# Shaping a nanobody interface against a NIPSNAP family protein

The target is a NIPSNAP family protein from Oscillospiraceae, and the surface that the nanobody covers has three parts. Strands offer backbone groups and polar side chains for hydrogen bonding, a neighboring helical region presents aromatic rings, and loops carry acidic residues.

Target sequence: MYELRIYHINPGKLDLVVQRFEQHTFHIFERLGIQVVDFWVDCSGDDTLYYIVKWADKAEMDEKWGLFVDDAEWKAAYADSEKDGETVHTIENHLMERLAGAPQNWA

Starting nanobody sequence: DVQLVESGGGLVQAGGSLGLSCAASGTVSSSMKPGWYRQAPGKQREMVATSNIGLPPYYADSAKGRFTISRDNAKNTVYLQMNSLKPEDTAVYYCNYRVRRSSDYEEEYWGQGTQVTVSS

Predicted complex (target, then binder):
């Protein structure tokens, strides 16, 4: 099972969110065993960050997101990035399956 | 479409507590961000708390440490627990759900509001 996450970021806040991911979120995901396929930023000038997470099932997803939200390093990083206003306006998530028979194309 | 109904408002003395609820009917997804807003007489509506999926709740400075937003996705309900209430908290409280579909398009749904009155 896969989860597409789309962060719609407030104007002028993209670099703060990217820095938070680079300095904290990537590491926290590894420590908690949250398996990310990859991360992307929008090419069209929208302040938007995309990433896909691989989950065994919904139970793992709910457990791991719970651990993430409660993580002490994450809470501190979030408080710091949000000190001058909310950085992320909204987040979409979409639960997905790979198409049956789709080839594995990532190197 | 989504319909939202707030409940739990009322009259309370300063220092007291109230719990607000917002029941959603219709299609609500995890991509929709719940929030609580308030409007005092003669003032603009202001954000009190919001809860993006996968992020800690975000609070206005006036609410930090006193108010707690939570959600129960199984019941399609979002809550606002308000403690240590002050007369300045007197307002109509609105719940809201929003989702951005593109850079130029956002869907918003609002409740009709519930009155909270804090006596001095």

All structures and outcomes here are computed predictions, unverified by measurement. Residues are numbered sequentially along each chain, without an antibody numbering scheme. Each variant makes one substitution in a binding loop (CDR1, CDR2 or CDR3) and is compared with the current lead, the best design so far.

## Threonine in place of Ser103

Threonine in place of Ser103 in CDR3 is predicted to be harmless, scoring about level with the starting design. Both side chains carry a hydroxyl, and both hydrogen bond to target Asp46. The extra methyl group appears to add nothing, and serine stays.

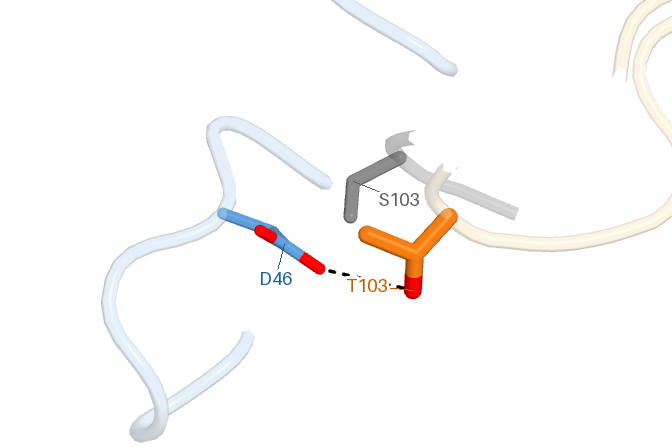
Threonine in place of Ser103 beside target Asp46, with the old side chain gray, the new one orange and the target blue. Throughout, dashed lines are the polar contacts of just the one model drawn; only those that persist from model to model count as bonds in the text.

## Glutamine in place of Asn52

With glutamine in place of Asn52 in CDR2, predicted affinity increases. Asparagine hydrogen bonds to the backbone of target Val88, His89 and Ile91. Glutamine, one methylene longer, keeps only the Ile91 bond, while still resting against target Thr90 and Ile91.

Elsewhere, binder Arg100 gains a hydrogen bond to target His89, but binder Ile53 and Leu55 lose contact with target Ile91 and Val88, respectively. These changes do not readily explain the gain. Gln52 is carried forward.

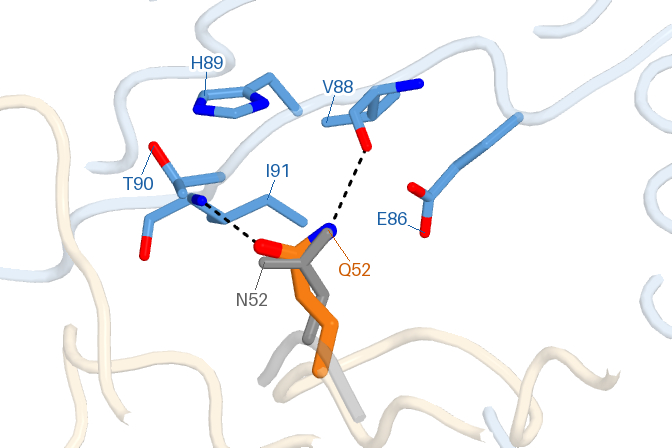
Glutamine in place of Asn52, with target Val88, His89, Thr90 and Ile91.

## Lysine in place of Leu55

Lysine in place of Leu55 in CDR2 makes a far poorer predicted binder. Leucine lies against target Trp74, Tyr78 and Ile91, whereas the variant cannot be placed reliably on the target. The likely difficulty is burying a charge among these largely nonpolar side chains.

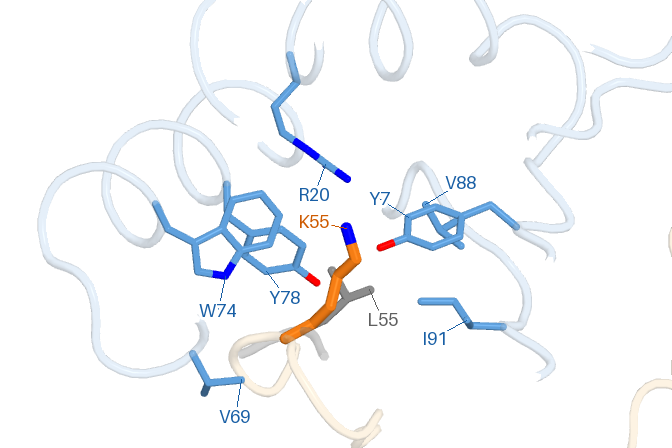
Lysine in place of Leu55, laid onto the earlier design's pose, with target Trp74, Tyr78 and Ile91.

## Arginine in place of Ser30

Arginine in place of Ser30 in CDR1 scores below the current lead. Serine hydrogen bonds to Asn93 on a target strand. The variant's binding geometry is uncertain, but a long, charged side chain may be unable to reproduce that close contact.

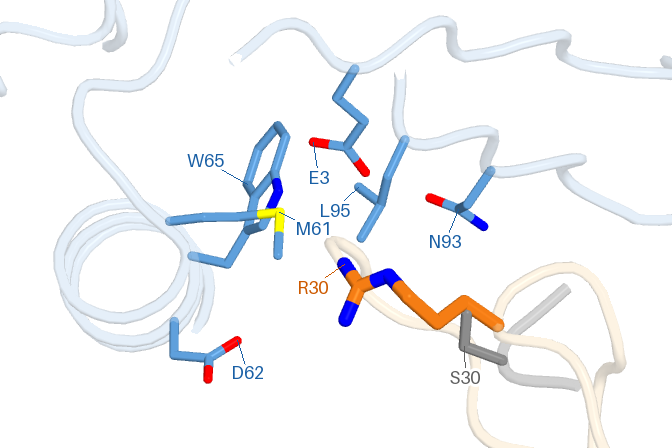
Arginine in place of Ser30, with target Glu3, Met61, Asp62, Trp65, Asn93 and Leu95.

## Phenylalanine in place of Leu55

Phenylalanine in place of Leu55 is predicted to be helpful. The ring keeps leucine's contacts with target Trp74, Tyr78 and Ile91 and also reaches Tyr7 and Val88. The backbone of binder Gly54 gains a hydrogen bond to target Trp74, while binder Tyr58 loses one to the backbone of target Glu86.

Taken with the lysine result, this suggests a hydrophobic pocket between helix and strands that a larger nonpolar group fills more completely. The current lead now carries Gln52 and Phe55.

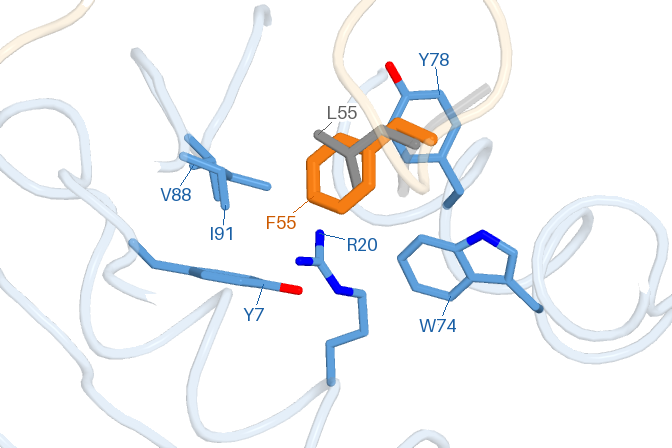
Phenylalanine in place of Leu55, with target Tyr7, Trp74, Tyr78, Val88 and Ile91.

## Proline in place of Ser103

With proline in place of Ser103, predicted affinity decreases sharply. No dependable arrangement of the complex emerges. Proline lacks the hydroxyl that serine and threonine can offer target Asp46, and its ring restricts the backbone, so either feature could be responsible.

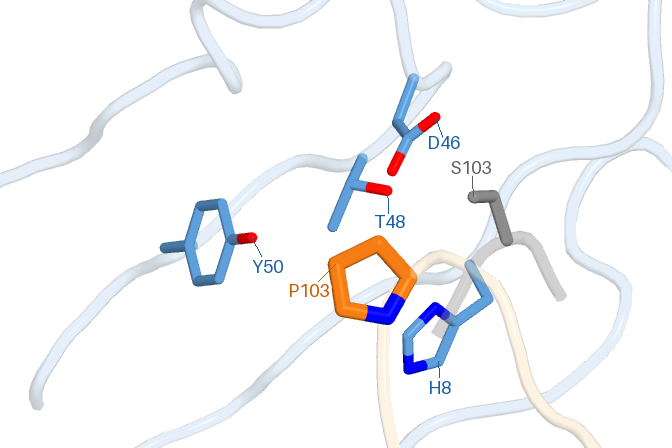
Proline in place of Ser103, laid onto the earlier design's pose, with target His8, Asp46, Thr48 and Tyr50.

## Asparagine in place of Ser31

Asparagine in place of Ser31 in CDR1 is predicted to be very harmful. Serine sits against target Glu92 and hydrogen bonds to both the backbone and side chain of target Asn93. Asparagine keeps only a side-chain bond to Asn93.

Binder Ser30, Lys33 and Gln52 also lose contacts, although Tyr58 and Arg98 gain others. The longer side chain probably disturbs a close fit against the target strand.

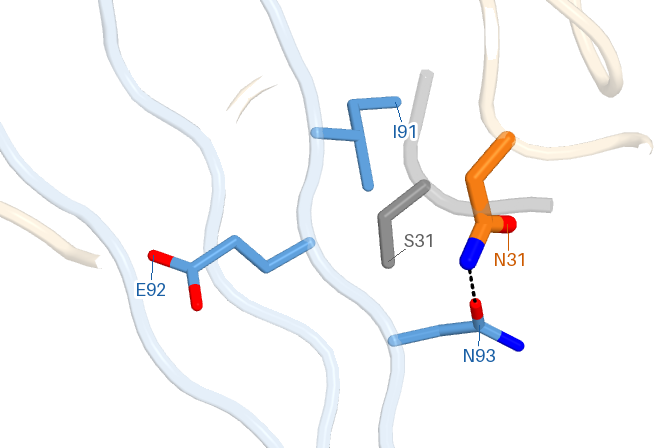
Asparagine in place of Ser31, with target Ile91, Glu92 and Asn93.

## Alanine in place of Ser31

Alanine in place of Ser31 scores far below the current lead. It only grazes target Thr90 and Ile91, and the bonds to Asn93 disappear. Binder Lys33 loses its contact with target Thr90, and Gln52 its bonds to the target backbone. Position 31 thus seems to need both small size and a hydroxyl.

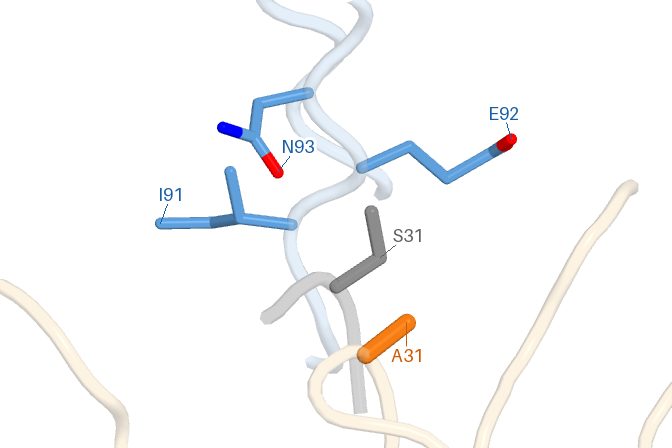
Alanine in place of Ser31, with target Ile91, Glu92 and Asn93.

## Serine in place of Tyr58

Serine in place of Tyr58 in CDR2 gives a much poorer predicted binder. Tyrosine lies across target Glu82, Gly85 and Glu86, where a helix gives way to a loop, but serine makes no lasting contact. Binder Thr50, Gln52 and Pro56 lose hydrogen bonds too, suggesting that the ring helps seat the whole of CDR2.

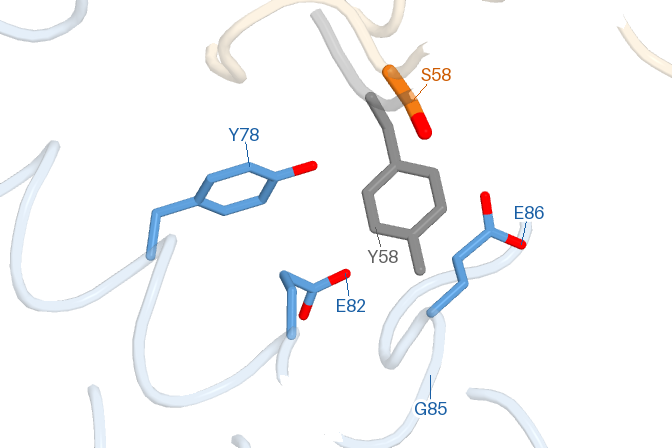
Serine in place of Tyr58, with target Tyr78, Glu82, Gly85 and Glu86.

## Leucine in place of Pro56

Leucine in place of Pro56 in CDR2 greatly decreases predicted affinity. Proline nestles against target Trp74 and Tyr78, while leucine keeps Tyr78 but trades Trp74 for Lys75. Hydrogen bonds from binder Gly54 to target Trp74 and from binder Gln52 to target Val88, both present in the current lead, are lost. Proline's compact ring may set a loop shape that leucine cannot hold.

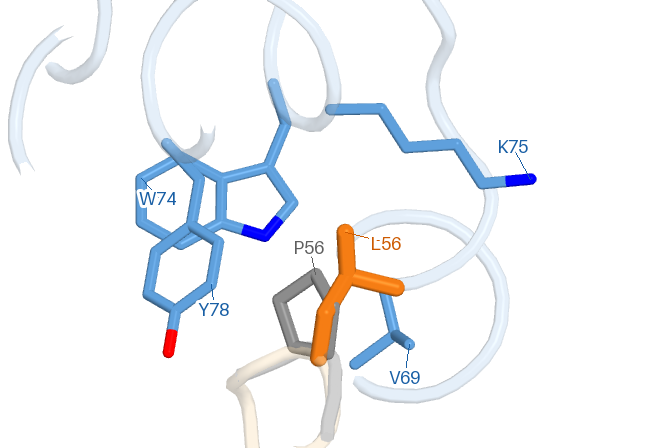
Leucine in place of Pro56, with target Val69, Trp74, Lys75 and Tyr78.

## Histidine in place of Thr50

Histidine in place of Thr50 in CDR2 is predicted to be strongly harmful. Threonine hydrogen bonds to target Glu86. The variant's contacts cannot be assigned with confidence, but the bulkier imidazole may not fit beside this acidic loop.

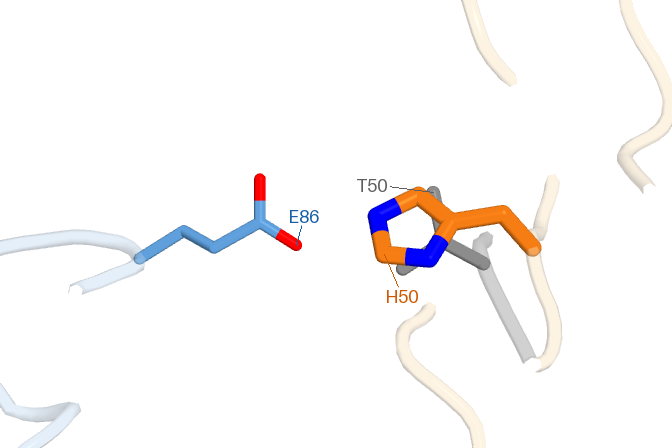
Histidine in place of Thr50, with target Glu86.

## Asparagine in place of Pro56

The variant with asparagine in place of Pro56 scores far below the current lead. Asparagine keeps contact with target Tyr78 and hydrogen bonds to Trp74 and the Val69 backbone, but proline's packing against Trp74 is gone. Binder Ile53, Phe55 and Pro57 gain contacts, while Ser31, Gln52 and Gly54 lose hydrogen bonds. New polar contacts apparently cannot make up for proline's fit and rigidity.

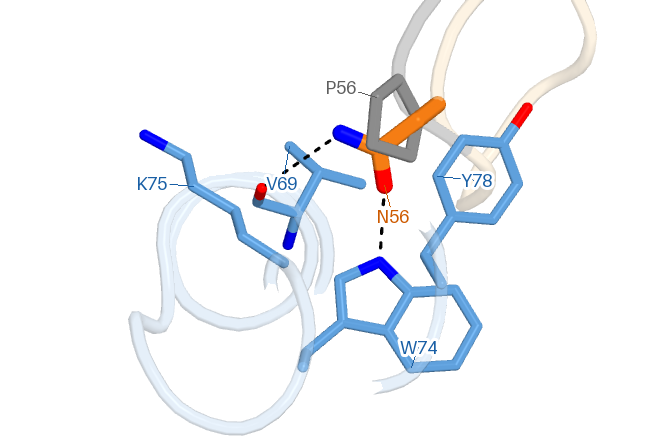
Asparagine in place of Pro56, with target Val69, Trp74, Lys75 and Tyr78.

## Tyrosine in place of Pro56

With tyrosine in place of Pro56, predicted affinity decreases steeply. Proline's fit against target Trp74 and Tyr78 gives way to an unresolved binding mode. Aliphatic, polar and aromatic replacements all fare poorly, which points to a need for proline's particular shape.

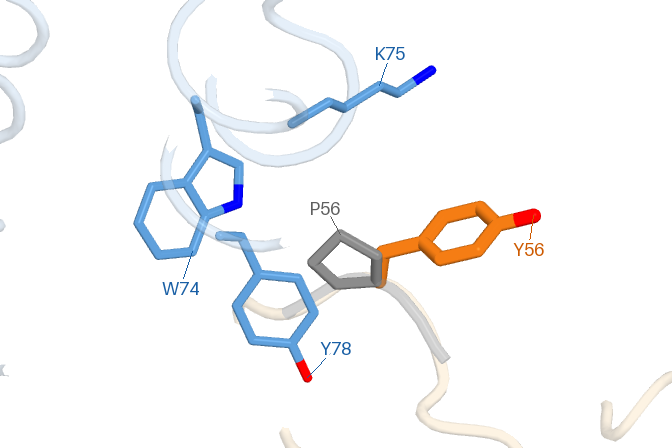
Tyrosine in place of Pro56, with target Trp74, Lys75 and Tyr78.

## Valine in place of Ser30

Valine in place of Ser30 yields a far poorer predicted binder. The hydrogen bond to target Asn93 is lost, and no persistent contact replaces it. Alongside the arginine result, this suggests that the position calls for a side chain both short and polar.

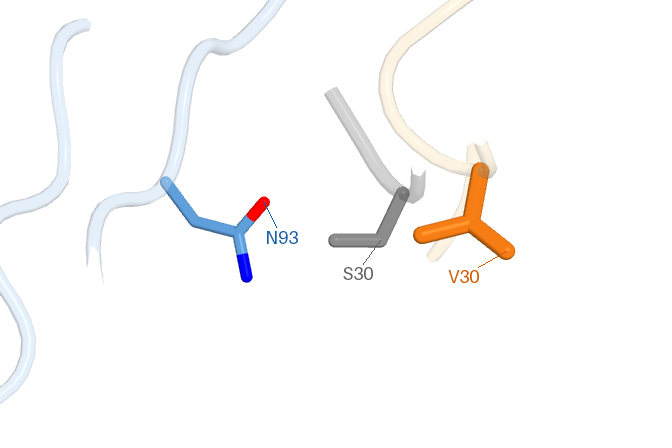
Valine in place of Ser30, with target Asn93.

## Arginine in place of Lys33

Arginine in place of Lys33 in CDR1 is predicted to be very harmful. Its own contacts do not explain why: it keeps lysine's salt bridge to target Glu86, bond to the His89 backbone and contact with Thr90, and adds a bond to the Val88 backbone.

However, binder Thr50, Gln52 and Pro56 lose hydrogen bonds to target Glu86, Val88 and Tyr78, respectively. The broad guanidinium group may compete with or displace its neighbors.

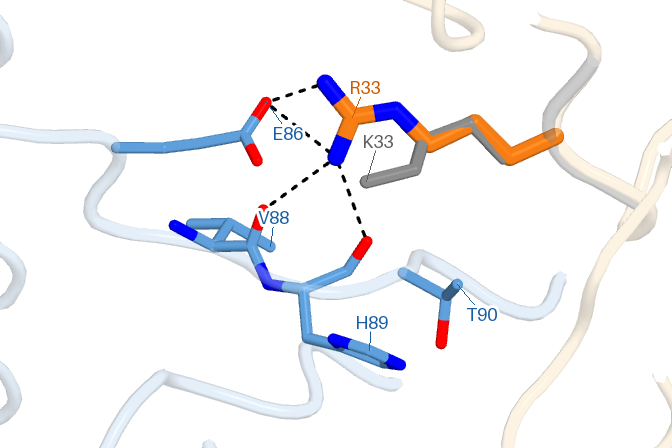
Arginine in place of Lys33, with target Glu86, Val88, His89 and Thr90.

## Serine in place of Gln52

Serine in place of Gln52 decreases predicted affinity. In the current lead, glutamine bonds to the backbone of target Val88 and Ile91 and lies along Thr90 and Ile91. Serine only brushes Ile91, and is probably too short to engage the strand. Binder Ile53 gains a backbone bond to target Arg5, while binder Pro56 loses one to target Tyr78.

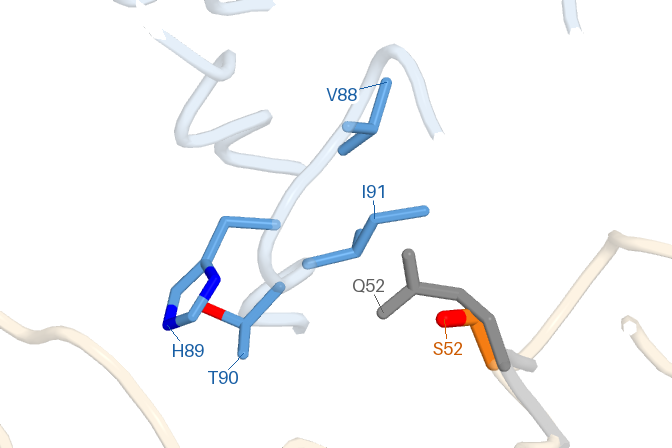
Serine in place of Gln52, with target Val88, His89, Thr90 and Ile91.

## Valine in place of Tyr58

Valine in place of Tyr58 scores far below the current lead. The modelled complex is too uncertain to interpret, but a short, branched side chain is unlikely to span target Glu82, Gly85 and Glu86 as the flat ring does.

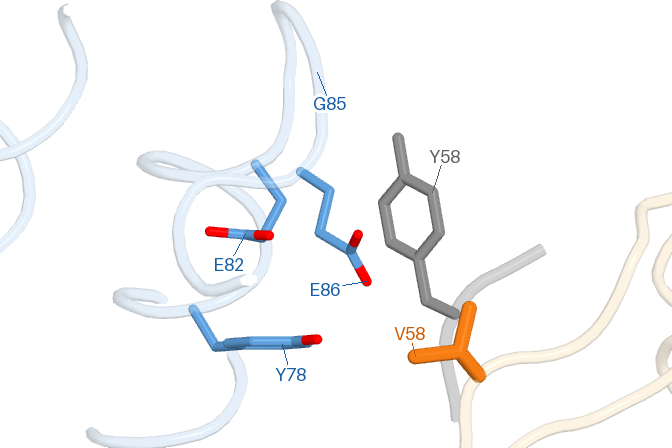
Valine in place of Tyr58, with target Tyr78, Glu82, Gly85 and Glu86.

## Asparagine in place of Gly54

With asparagine in place of Gly54 in CDR2, predicted affinity increases greatly. Glycine offers only a backbone hydrogen bond to target Trp74. Asparagine instead hydrogen bonds to target Arg5 on a strand and rests against Trp65 on a helix.

Its amide suits arginine's hydrogen bond donors and probably fills unused space, outweighing the loss of binder Pro56's backbone bond to target Tyr78. Asn54 joins Gln52 and Phe55 in the current lead.

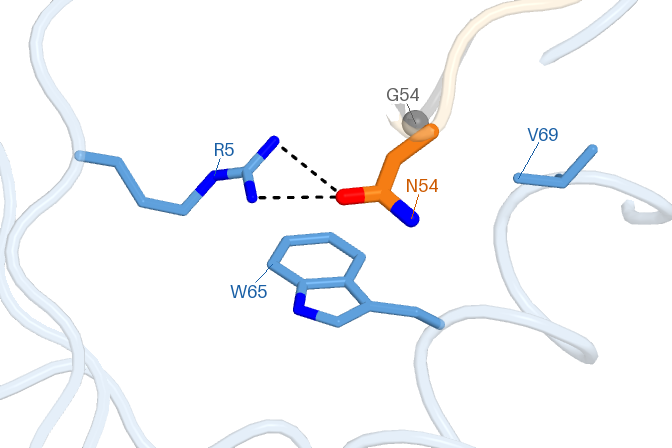
Asparagine in place of Gly54, with target Arg5, Trp65 and Val69.

## Valine in place of Tyr58, alongside Asn54

In the lead carrying Asn54, valine in place of Tyr58 is predicted to be strongly harmful. Here tyrosine covers target Glu82, Gly85 and Glu86 and also bonds to the Glu82 backbone, whereas valine makes only glancing contact with target Tyr78. Binder Thr50 and Arg98 lose their contacts with target Glu86 and Thr90, respectively. The gain at position 54 does not appear to make the ring dispensable.

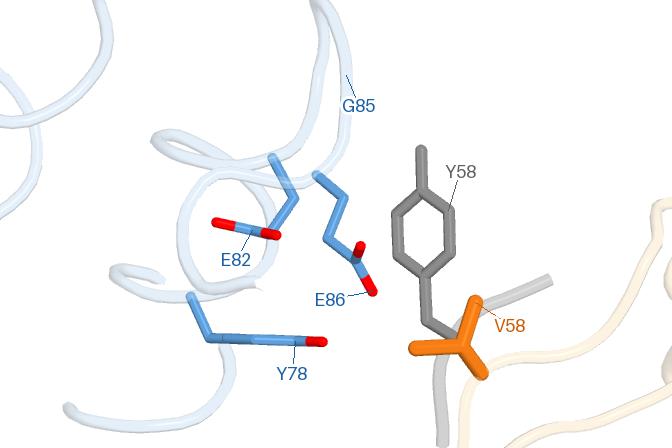
Valine in place of Tyr58, with target Tyr78, Glu82, Gly85 and Glu86.

## The design with Gln52, Asn54 and Phe55

The best design overall has glutamine in place of Asn52, asparagine in place of Gly54 and phenylalanine in place of Leu55. It is a far better predicted binder than the starting nanobody, and its interface is modelled with confidence.

Final sequence: DVQLVESGGGLVQAGGSLGLSCAASGTVSSSMKPGWYRQAPGKQREMVATSQINFPPYYADSAKGRFTISRDNAKNTVYLQMNSLKPEDTAVYYCNYRVRRSSDYEEEYWGQGTQVTVSS

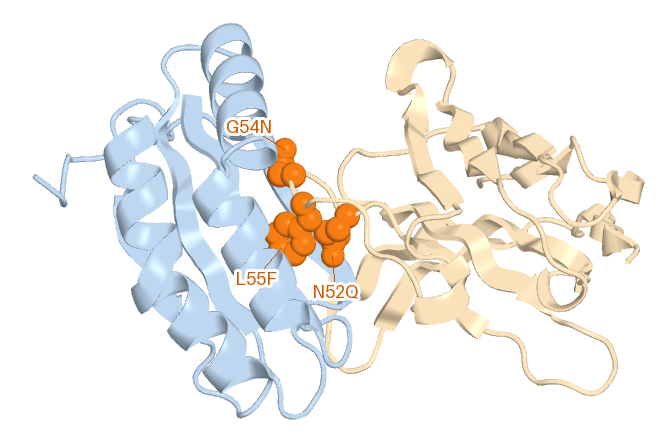
The whole final complex, with the target pale blue, the binder pale orange and the side chains that differ from the start as orange spheres.

## What this target wants from a binder

The predictions favor a CDR2 that fills the space between the target's helices and strands. That means glutamine at 52 to reach the strand backbone, asparagine at 54 to meet target Arg5 and Trp65, and a large nonpolar ring at 55 among target Tyr7, Trp74, Tyr78, Val88 and Ile91. Binder Pro56 and Tyr58 are preferred to every replacement tried.

Around this core, the predictions favor closely sized polar groups: serines at 30 and 31 for target Asn93, lysine at 33 and threonine at 50 for target Glu86, and serine or threonine at 103 for target Asp46. Binder Arg98, Arg100, Arg101 and Glu106 also contact the target's strands, but their importance is untested.

The changes to avoid, by these predictions, are a positive charge at 55, shortening the side chain at 52 or 58, replacing Pro56, and removing the small hydroxyl groups. Even arginine in place of Lys33 is disfavored, so an added contact is best judged together with what its neighbors lose.